Researcher: This site on an N-acetyltransferase domain-containing protein poses a mixed chemical problem: a binder must cover aromatic and aliphatic side chains while accommodating the charged groups beside them.

The target sequence is MTLRLAEVTAADFDAAIDLKVHPAQEHLVAPVVKSLAEAFVYPGIAWPRLIFDGDRLVGFLMAFLDIDFAGDGTGTDIRSGLWRLNIAAGEQGRGYGRFAVEAVAAEIRRRGGNRLTATWHSGEDGPERFYLRLGFRLTGEMSGDQVVGELALD

The starting minibinder, 66 residues long, is MIPYTEKQKKELLRAYSALRKIALERAKKKDKEFYEKLAEKFDEWLKDALEEFGFTEEDYKKILKE

Co-folded model of the target and the binder:
């Protein structure tokens, strides 16, 4: 197993947008092409990456890095975190999600950050157990209909 | 929610509109059901974004002309 991240390039674009999560999980995460549209309007802050296991495309992640959530220029609520995580159908349960979170955490730490924010749907069919097992804690905040979790990076 | 500036909101709506059209064109050539579903999702996301950002249909029409 040789896990790595790669930037999305013109050569990889069609493979990236054709990446499909399991049908049962389609309601939990936007498809890659939506994320790439969002990255287009947030250059330098949105951090989209393909996940490869050797030569196999197994997933996609998008982080957001150092966004001012306070919106008032004070810098009192700067957040970085995991915006999207898409694991290819049939590739779940193989450690790719943990790798993705650890890779985003490493980039946040490289930039001097100490926490990783994520949001998720809290139902039993959602990813809450995955995030809690990785050490995320609920903040009590809501983002739309999703809960907000946070992972401390020591 | 990820915050957007007013310029970014408009550019995102333009990107979704363009990608919806591309999906419909691809549906004519390959993977019809997949791309028709994708176009429907972009329409849904456009409606959600207009509501979230506070844009009317008239605002949207103006944004597409810019």
């Amino acid at each position: 197993m040789t896990l790595r991240l790669a930037e999305v390039t013109a050569a990889d674009f069609d493979a990236a947008i054709d990446l499909k999560v399991h049908p049962a999980q389609e309601h939990l995460v936007a498809p890659v092409v939506k994320s790439l549209a969002e990255a287009f309007v947030y250059p330098g802050i949105a951090w989209p990456r393909l996940i490869f296991d050797g030569d196999r495309l197994v997933g996609f992640l998008m982080a957001f890095l150092d966004i001012d959530f306070a919106g008032d220029g004070t810098g009192t609520d700067i957040r970085s975190g995991l915006w999207r995580l898409n694991i290819a159908a049939g590739e779940q349960g193989r450690g790719y999600g943990r790798f993705a979170v650890e890779a985003v955490a490493a980039e946040i730490r490289r930039r001097g950050g100490n926490r990783l924010t994520a949001t998720w749907h809290s139902g039993e069919d959602g990813p809450e157990r995955f995030y809690l097992r990785l050490g995320f804690r609920l903040t009590g905040e809501m983002s739309g209909d999703q809960v907000v979790g946070e992972l401390a990076l020591d | 929610m990820i915050p957007y500036t007013e310029k970014q909101k408009k550019e995102l709506l333009r990107a979704y509109s363009a990608l919806r059209k591309i999906a419909l064109e691809r549906a004519k050539k390959k993977d019809k059901e997949f791309y028709e579903k994708l176009a429907e999702k972009f329409d849904e996301w456009l409606k959600d974004a207009l509501e979230e950002f506070g844009f009317t249909e008239e605002d949207y029409k103006k944004i597409l002309k810019e």

Modeller: Every structure and effect here comes from computational prediction, and none is confirmed by experiment. Each mutant is built on the best design so far and compared with it.

Researcher: Take I2L with L12Y. In the binder's opening loop, Ile2 lies against target Tyr42, Phe64, Ile67 and Trp83, while Leu12, in its first helix, touches target Ala37, Glu38 and Val41. What happens?

Modeller: The mutant ranks worse and is dropped. It has no reliable placement on the target, so its contacts are unknown. Altered branching or an added ring could spoil a close fit.

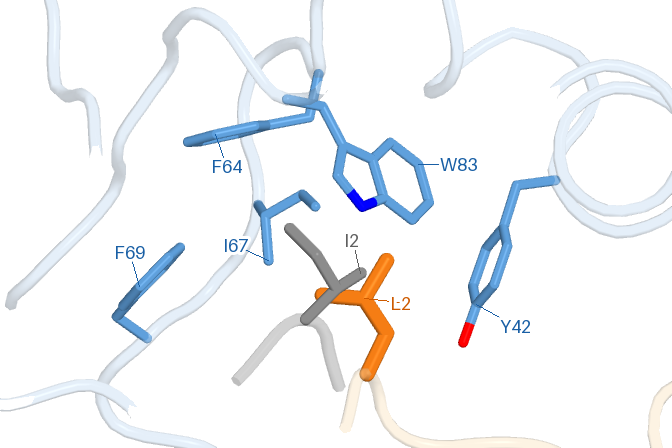
I2L beside target Tyr42, Phe64, Ile67, Phe69 and Trp83, with the old side chain gray, the new one orange and target residues blue. Dashes in these pictures mark polar contacts in a single prediction; the text follows the consensus of the predictions, so the two can differ.

Researcher: What about E11G, Y16W and F42I? Binder Glu11 touches target Val41, Tyr16 covers target Lys34 and Ala37, and Phe42, in the binder's second helix, meets target Val33.

Modeller: This scores far below the starting design, which stays. The binding geometry is uncertain. Glycine may loosen the helix, and both aromatic contacts change shape, so the causes cannot be separated.

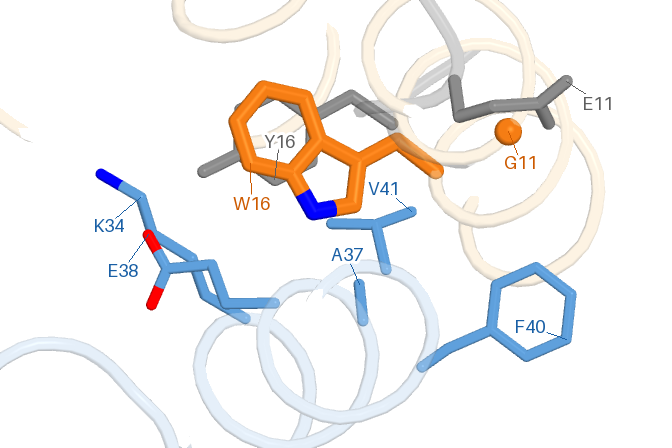
Y16W and E11G with target Lys34, Ala37, Glu38, Phe40 and Val41.

Researcher: And E11N, A15M and F42D? Binder Glu11 and Phe42 have those same partners, and Ala15, in the first helix, only grazes target Ala37.

Modeller: The calculation disfavors the set, so it is discarded. No dependable arrangement emerges. One plausible cost is putting a charged aspartate where a ring covered target Val33.

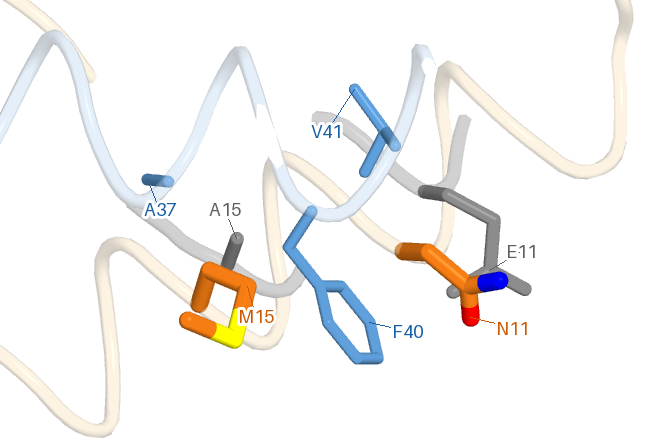
A15M and E11N near target Ala37, Phe40 and Val41.

Researcher: How does L12K fare alone, replacing the binder leucine against target Ala37, Glu38 and Val41?

Modeller: It is predicted to bind more weakly, and leucine stays. The complex is too uncertain to read. Although lysine might pair with target Glu38, the position probably needs compact nonpolar packing more.

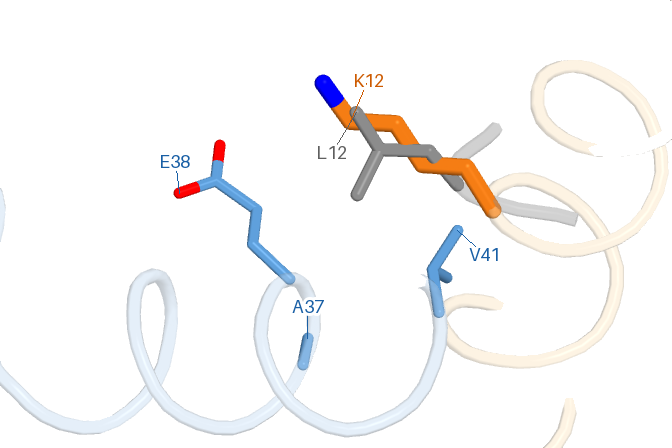
L12K beside target Ala37, Glu38 and Val41.

Researcher: What does I22L do? Binder Ile22, in the first helix, has no persistent target contact.

Modeller: It ranks better and becomes the best design so far. Leu22 reaches target Phe13, and binder Lys30 and Asp31 gain salt bridges to target Asp18 and Lys20, respectively. Leucine branches farther from the backbone, which likely suits both the helix and the reach to that ring.

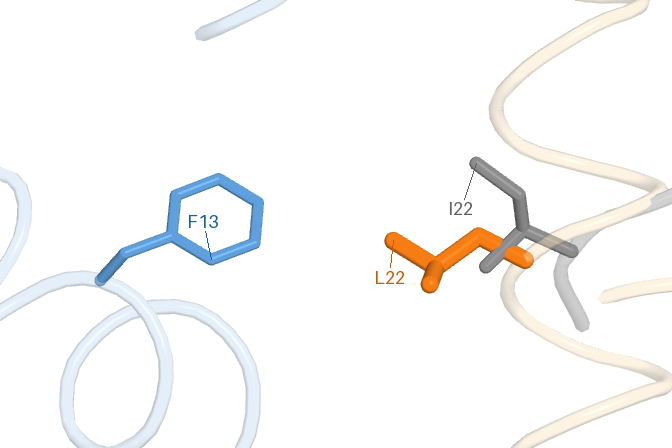
I22L next to target Phe13.

Researcher: Now M1H, L38F and W45Y. Binder Met1 makes a backbone hydrogen bond to target Ser143. In the second helix, Leu38 touches target Pro31 and Val33, and Trp45 rests on target Pro31 and Lys34.

Modeller: Together they are expected to hurt and are not kept. The binder's position is unresolved. Enlarging one side chain and shrinking another may disturb the fit around target Pro31, though the histidine could also matter.

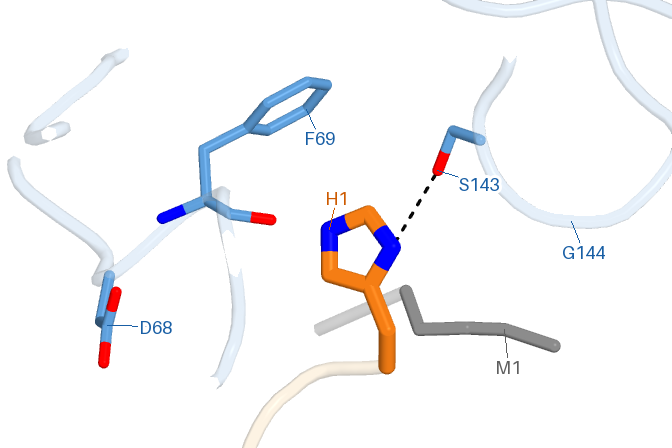
M1H with target Asp68, Phe69, Ser143 and Gly144.

Researcher: What of I2F, P3A and D31E? Binder Ile2 sits in its hydrophobic cluster, now including target Phe69. Pro3 touches target Ile67 and hydrogen-bonds through its backbone to target Tyr42. Asp31, between the helices, pairs with target Lys20.

Modeller: That mutant ranks far worse and is set aside, with no trustworthy model of its contacts. A bulky ring and the loss of proline's rigidity might unseat the opening loop, but no edit is isolated.

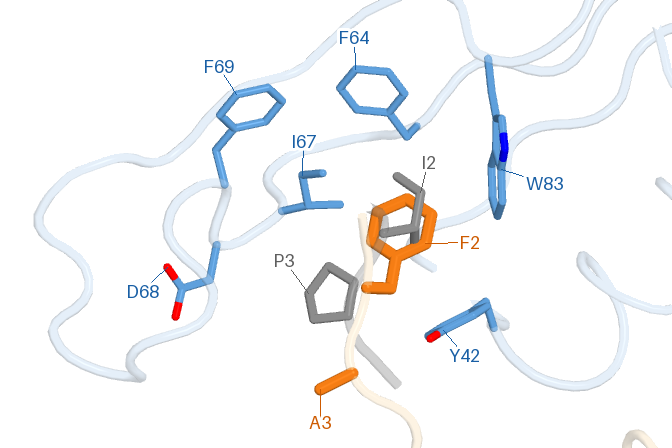
I2F and P3A among target Tyr42, Phe64, Ile67, Phe69 and Trp83.

Researcher: F34Y adds a hydroxyl to the binder's second-helix ring lying against target Lys20. What follows?

Modeller: It scores above the best design so far and is carried forward. Tyr34 keeps that contact, and binder Arg26 gains packing against target Asp14. A more polar ring may suit this charged neighborhood, though the contacts do not clearly explain the gain.

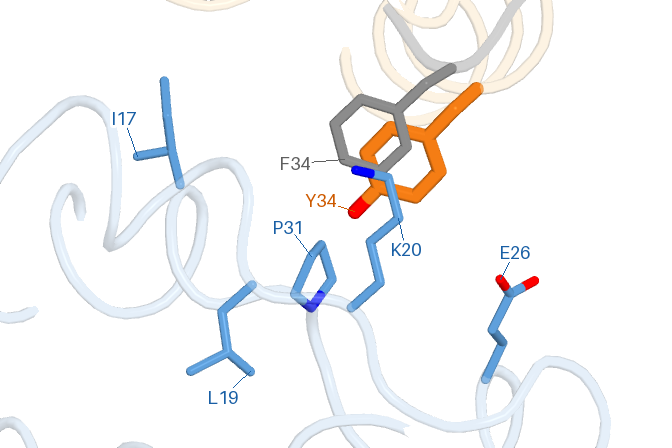
F34Y with target Ile17, Leu19, Lys20, Glu26 and Pro31.

Researcher: Consider L22I, Y34F and E51K. Binder Leu22 touches target Phe13, Tyr34 touches target Lys20, and Glu51, in the second helix, has no regular partner on the target.

Modeller: The combination is strongly disfavored and is dropped. Ile22 loses target Phe13, Phe34 retains target Lys20, and Lys51 makes no lasting contact. Binder Arg26 also loses its packing on target Asp14 and Ile17 and its salt bridge to Asp18. Undoing both earlier gains probably explains much of this.

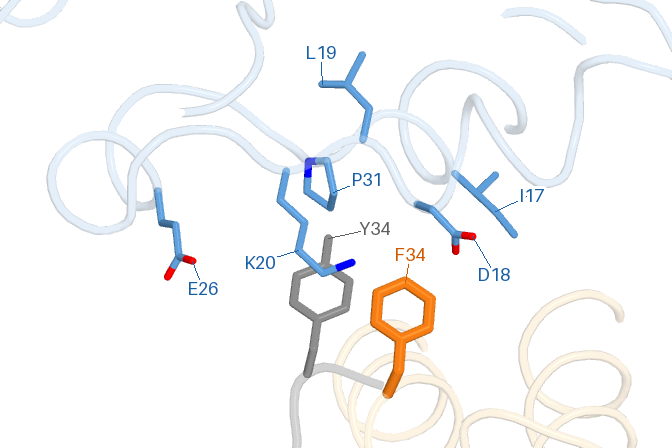
Y34F near target Ile17, Asp18, Leu19, Lys20, Glu26 and Pro31.

Researcher: And M1D, where the binder's terminal methionine leans on target Ser143?

Modeller: It ranks worse, so methionine remains. Asp1 does hydrogen-bond to target Ser143, but that may not repay the lost packing and the cost of drawing a charge away from water.

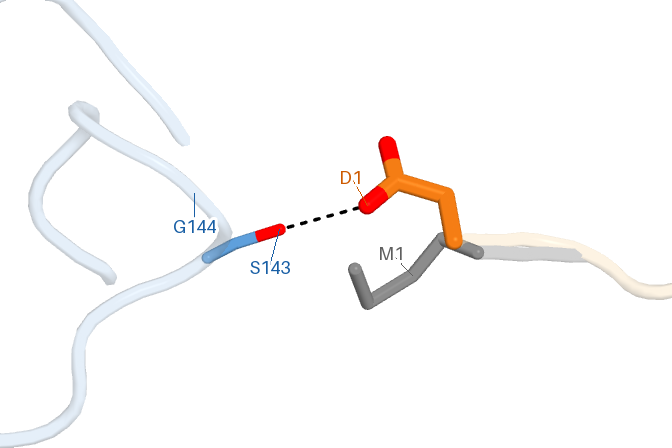
M1D beside target Ser143 and Gly144.

Researcher: How about Y16L, K30E and Y35T? Binder Tyr16 covers target Lys34 and Ala37. Lys30, in the connecting loop, forms a salt bridge with target Asp18, which also hydrogen-bonds to Tyr35 of the second helix.

Modeller: Predicted binding is much weaker, and none is retained. The docking is unclear. Target Asp18 would likely lose a hydrogen-bond donor and face a like charge, while leucine offers less surface than tyrosine.

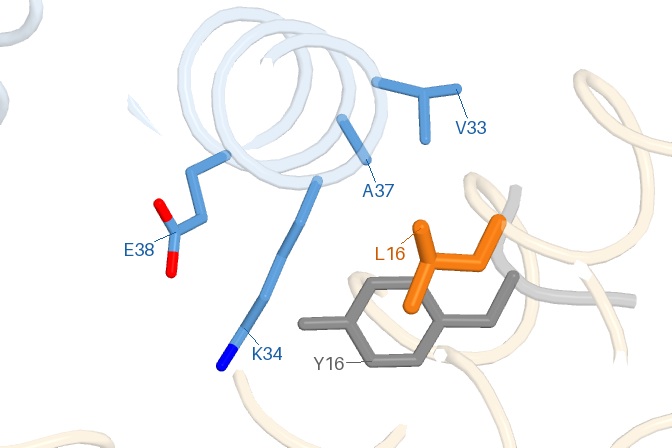
Y16L with target Val33, Lys34, Ala37 and Glu38.

Researcher: Take Q8N, L22G and Y35M. Binder Gln8, in the first helix, hydrogen-bonds to the backbone of target Val41 and touches target Tyr42. Leu22 meets target Phe13, and Tyr35 bonds to target Asp18.

Modeller: This scores far below the best design so far and is discarded. No convincing complex is predicted. Asparagine may be too short, glycine has no side chain to pack, and methionine lacks the hydroxyl; any could contribute.

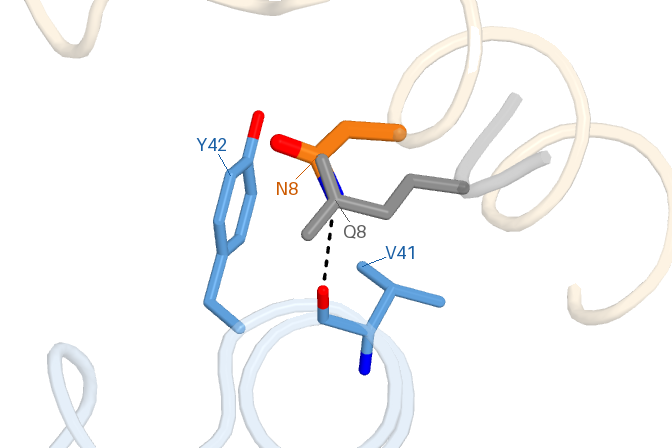
Q8N beside target Val41 and Tyr42.

Researcher: What do A15V and K47E give? Binder Ala15 hardly reaches target Ala37, and Lys47, in the second helix, has no sustained target contact.

Modeller: The pair is favored, and both are kept. Val15 nestles against target Ala37 and Phe40, while Glu47 stays unengaged. Binder Tyr34 gains a hydrogen bond to the backbone of target Ile17, though Arg26 loses packing on target Asp14 and its bridge to Asp18. Valine plausibly fills a small gap, but the charge reversal could contribute too.

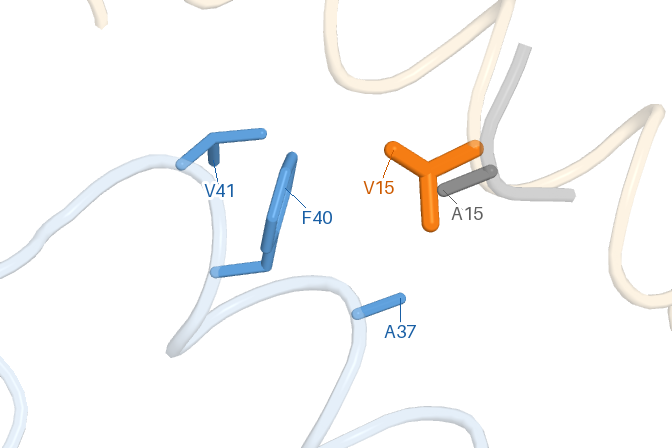
A15V with target Ala37, Phe40 and Val41.

Researcher: And K32P? Binder Lys32 begins the second helix and makes no consistent target contact.

Modeller: It ranks far worse, so lysine stays. Pro32 has no target partner either. Binder Arg26 regains its bridge to target Asp18, but hydrogen bonds disappear between binder Tyr16 and target Lys34, and between binder Tyr34 and the target Ile17 backbone. Proline's restricted backbone may shift how the helices sit.

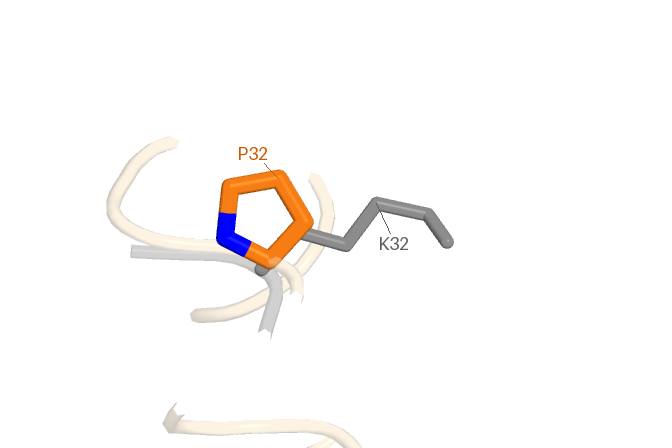
K32P, with no target residue close enough to be drawn.

Researcher: Now M1P, Y34D and L46I. Binder Met1 has its backbone hydrogen bond to target Ser143, Tyr34 bonds to target Ile17 and touches Lys20, and Leu46, in the second helix, lacks a steady target partner.

Modeller: These are expected to help, and all carry forward. Pro1 rests against target Ser143, while neither Asp34 nor Ile46 holds a target contact. Proline might stiffen the terminus, but the contacts do not account for the gain, particularly with the tyrosine's interactions gone.

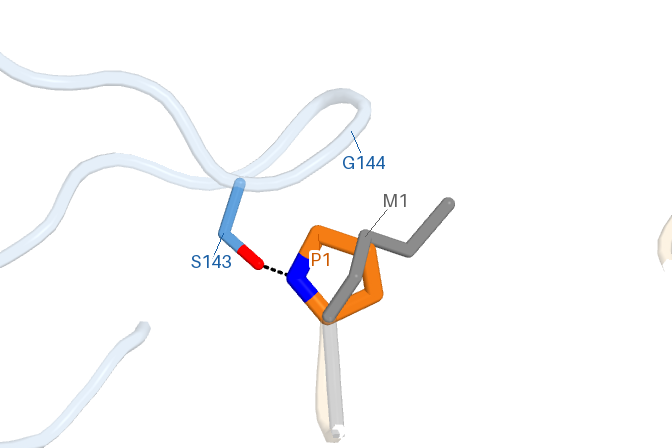
M1P next to target Ser143 and Gly144.

Researcher: What about I2Y with L38Y? Binder Ile2 contacts target Tyr42, Phe64, Ile67, Phe69 and Trp83, and Leu38 touches target Val33.

Modeller: The mutant is predicted to bind much more weakly and is dropped. Tyr2 keeps target Tyr42 and Ile67, with a backbone hydrogen bond to the former, but loses Phe64, Phe69 and Trp83. Binder Pro1 leaves target Ser143, and Pro3 leaves target Phe69. Tyr38 touches target Pro31 and Val33 and bonds to the Ile17 backbone. Poorer seating of the loop probably outweighs those additions.

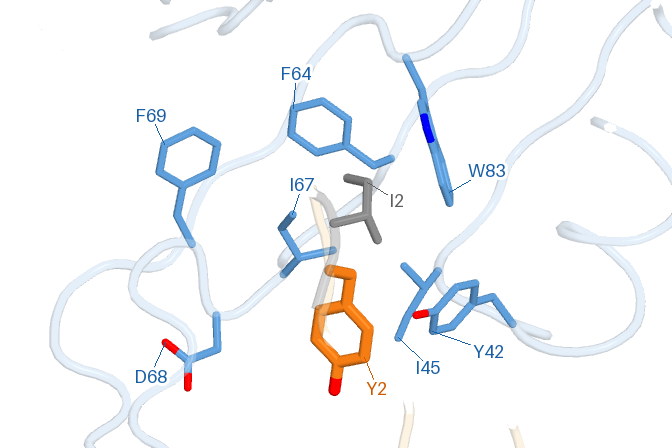
I2Y among target Tyr42, Phe64, Ile67, Phe69 and Trp83.

Researcher: How do T5N, A23M and R26K fare? Binder Thr5, in the opening loop, and Ala23, in the first helix, have no stable target contacts. Arg26, farther along that helix, pairs with target Asp14.

Modeller: They score above the best design so far and are adopted. Met23 and Lys26 both pack against target Ile17, Lys26 preserves the salt bridge, and Asn5 stays unengaged. Binder Leu22 regains target Phe13, Asp34 pairs with target Lys20, and Leu38 meets target Pro31. Covering Ile17 while keeping the charge pair seems useful, though the credit cannot be divided.

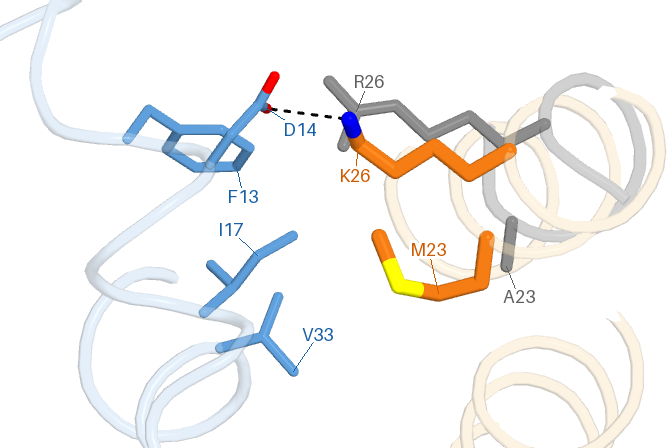
R26K and A23M with target Phe13, Asp14, Ile17 and Val33.

Researcher: Consider L12F, M23Y and F42R. Binder Leu12 touches target Ala37, Glu38 and Val41, Met23 covers target Ile17, and Phe42 meets target Val33.

Modeller: The calculation strongly disfavors them, and they are not kept. Phe12 trades target Val41 for Lys34, Tyr23 keeps target Ile17 and bonds to Lys20, and Arg42 loses target Val33. Binder Tyr16, Leu19 and Trp45 gain target Val33, Phe13 and Ala30, respectively. However, binder Ile2 and Pro3 lose target Phe69, and Pro3 also loses target Ile67. This suggests the binder shifts at the opening loop's expense.

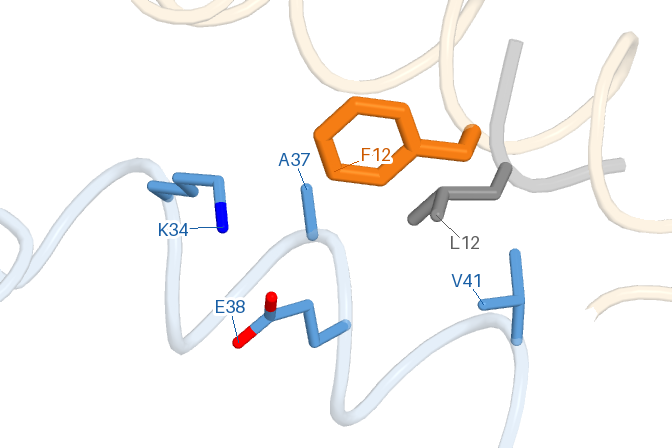
L12F beside target Lys34, Ala37, Glu38 and Val41.

Researcher: And Q8W with D34E? Binder Gln8 bonds to the target Val41 backbone and touches target Tyr42, while Asp34 pairs with target Lys20.

Modeller: This ranks worse and is discarded. Trp8 lies against target Val41, Tyr42 and Ile45 without the hydrogen bond, and Glu34 only brushes target Lys20. Binder Pro1 moves from target Ser143 to Phe69, which binder Ile2 and Pro3 lose. Extra packing apparently cannot offset the lost polar contacts and the rearranged loop.

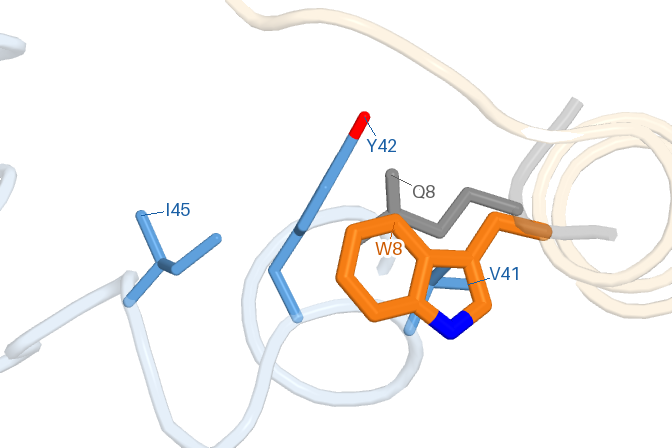
Q8W with target Val41, Tyr42 and Ile45.

Researcher: Which design stands best overall?

Modeller: The one carrying M1P, T5N, A15V, I22L, A23M, R26K, F34D, L46I and K47E. It ranks far better than the start, and its interface is predicted with confidence.

Its sequence is PIPYNEKQKKELLRVYSALRKLMLEKAKKKDKEDYEKLAEKFDEWIEDALEEFGFTEEDYKKILKE

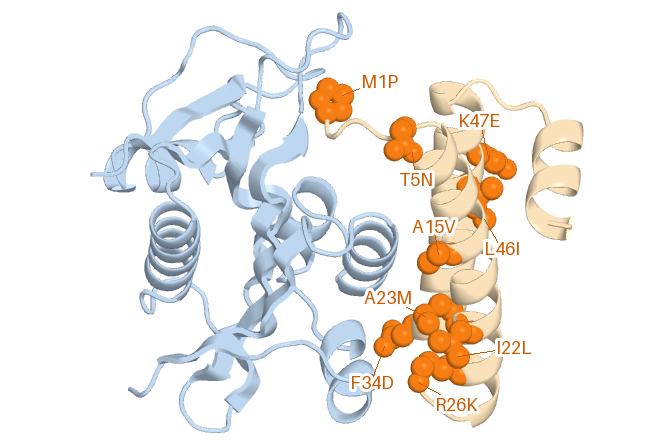
The whole final complex, with the target pale blue, the binder pale orange and side chains that differ from the start as orange spheres.

Researcher: What does this target want from a binder?

Modeller: The predictions favor an opening loop with Ile2 in the target's aromatic cluster, supported by Pro3 and Tyr4 around target Tyr42. Along the binder's first helix, they favor Gln8 bonding to the target backbone, aliphatic Leu12, Val15 and Leu19 around target Ala37, and Tyr16 against target Lys34. Binder Leu22 and Met23 supply nonpolar cover for target Phe13 and Ile17, while Leu38, Phe42 and Trp45 cover target Pro31 and Val33.

The target's charges are met by complementary groups: binder Lys26 for Asp14, the Tyr35 hydroxyl for Asp18, and Asp34 for Lys20. Many of these preferences rest on combined edits or on contacts alone, so they remain tentative.

Single edits argue against aspartate at binder position 1, lysine at 12 and proline at 32. Combined edits also caution against rings at 2 and 12, charge at 42, glycine in the first helix and removal of the Tyr35 hydroxyl. The calculation tends to disfavor new contacts that come at the cost of the opening loop's fit.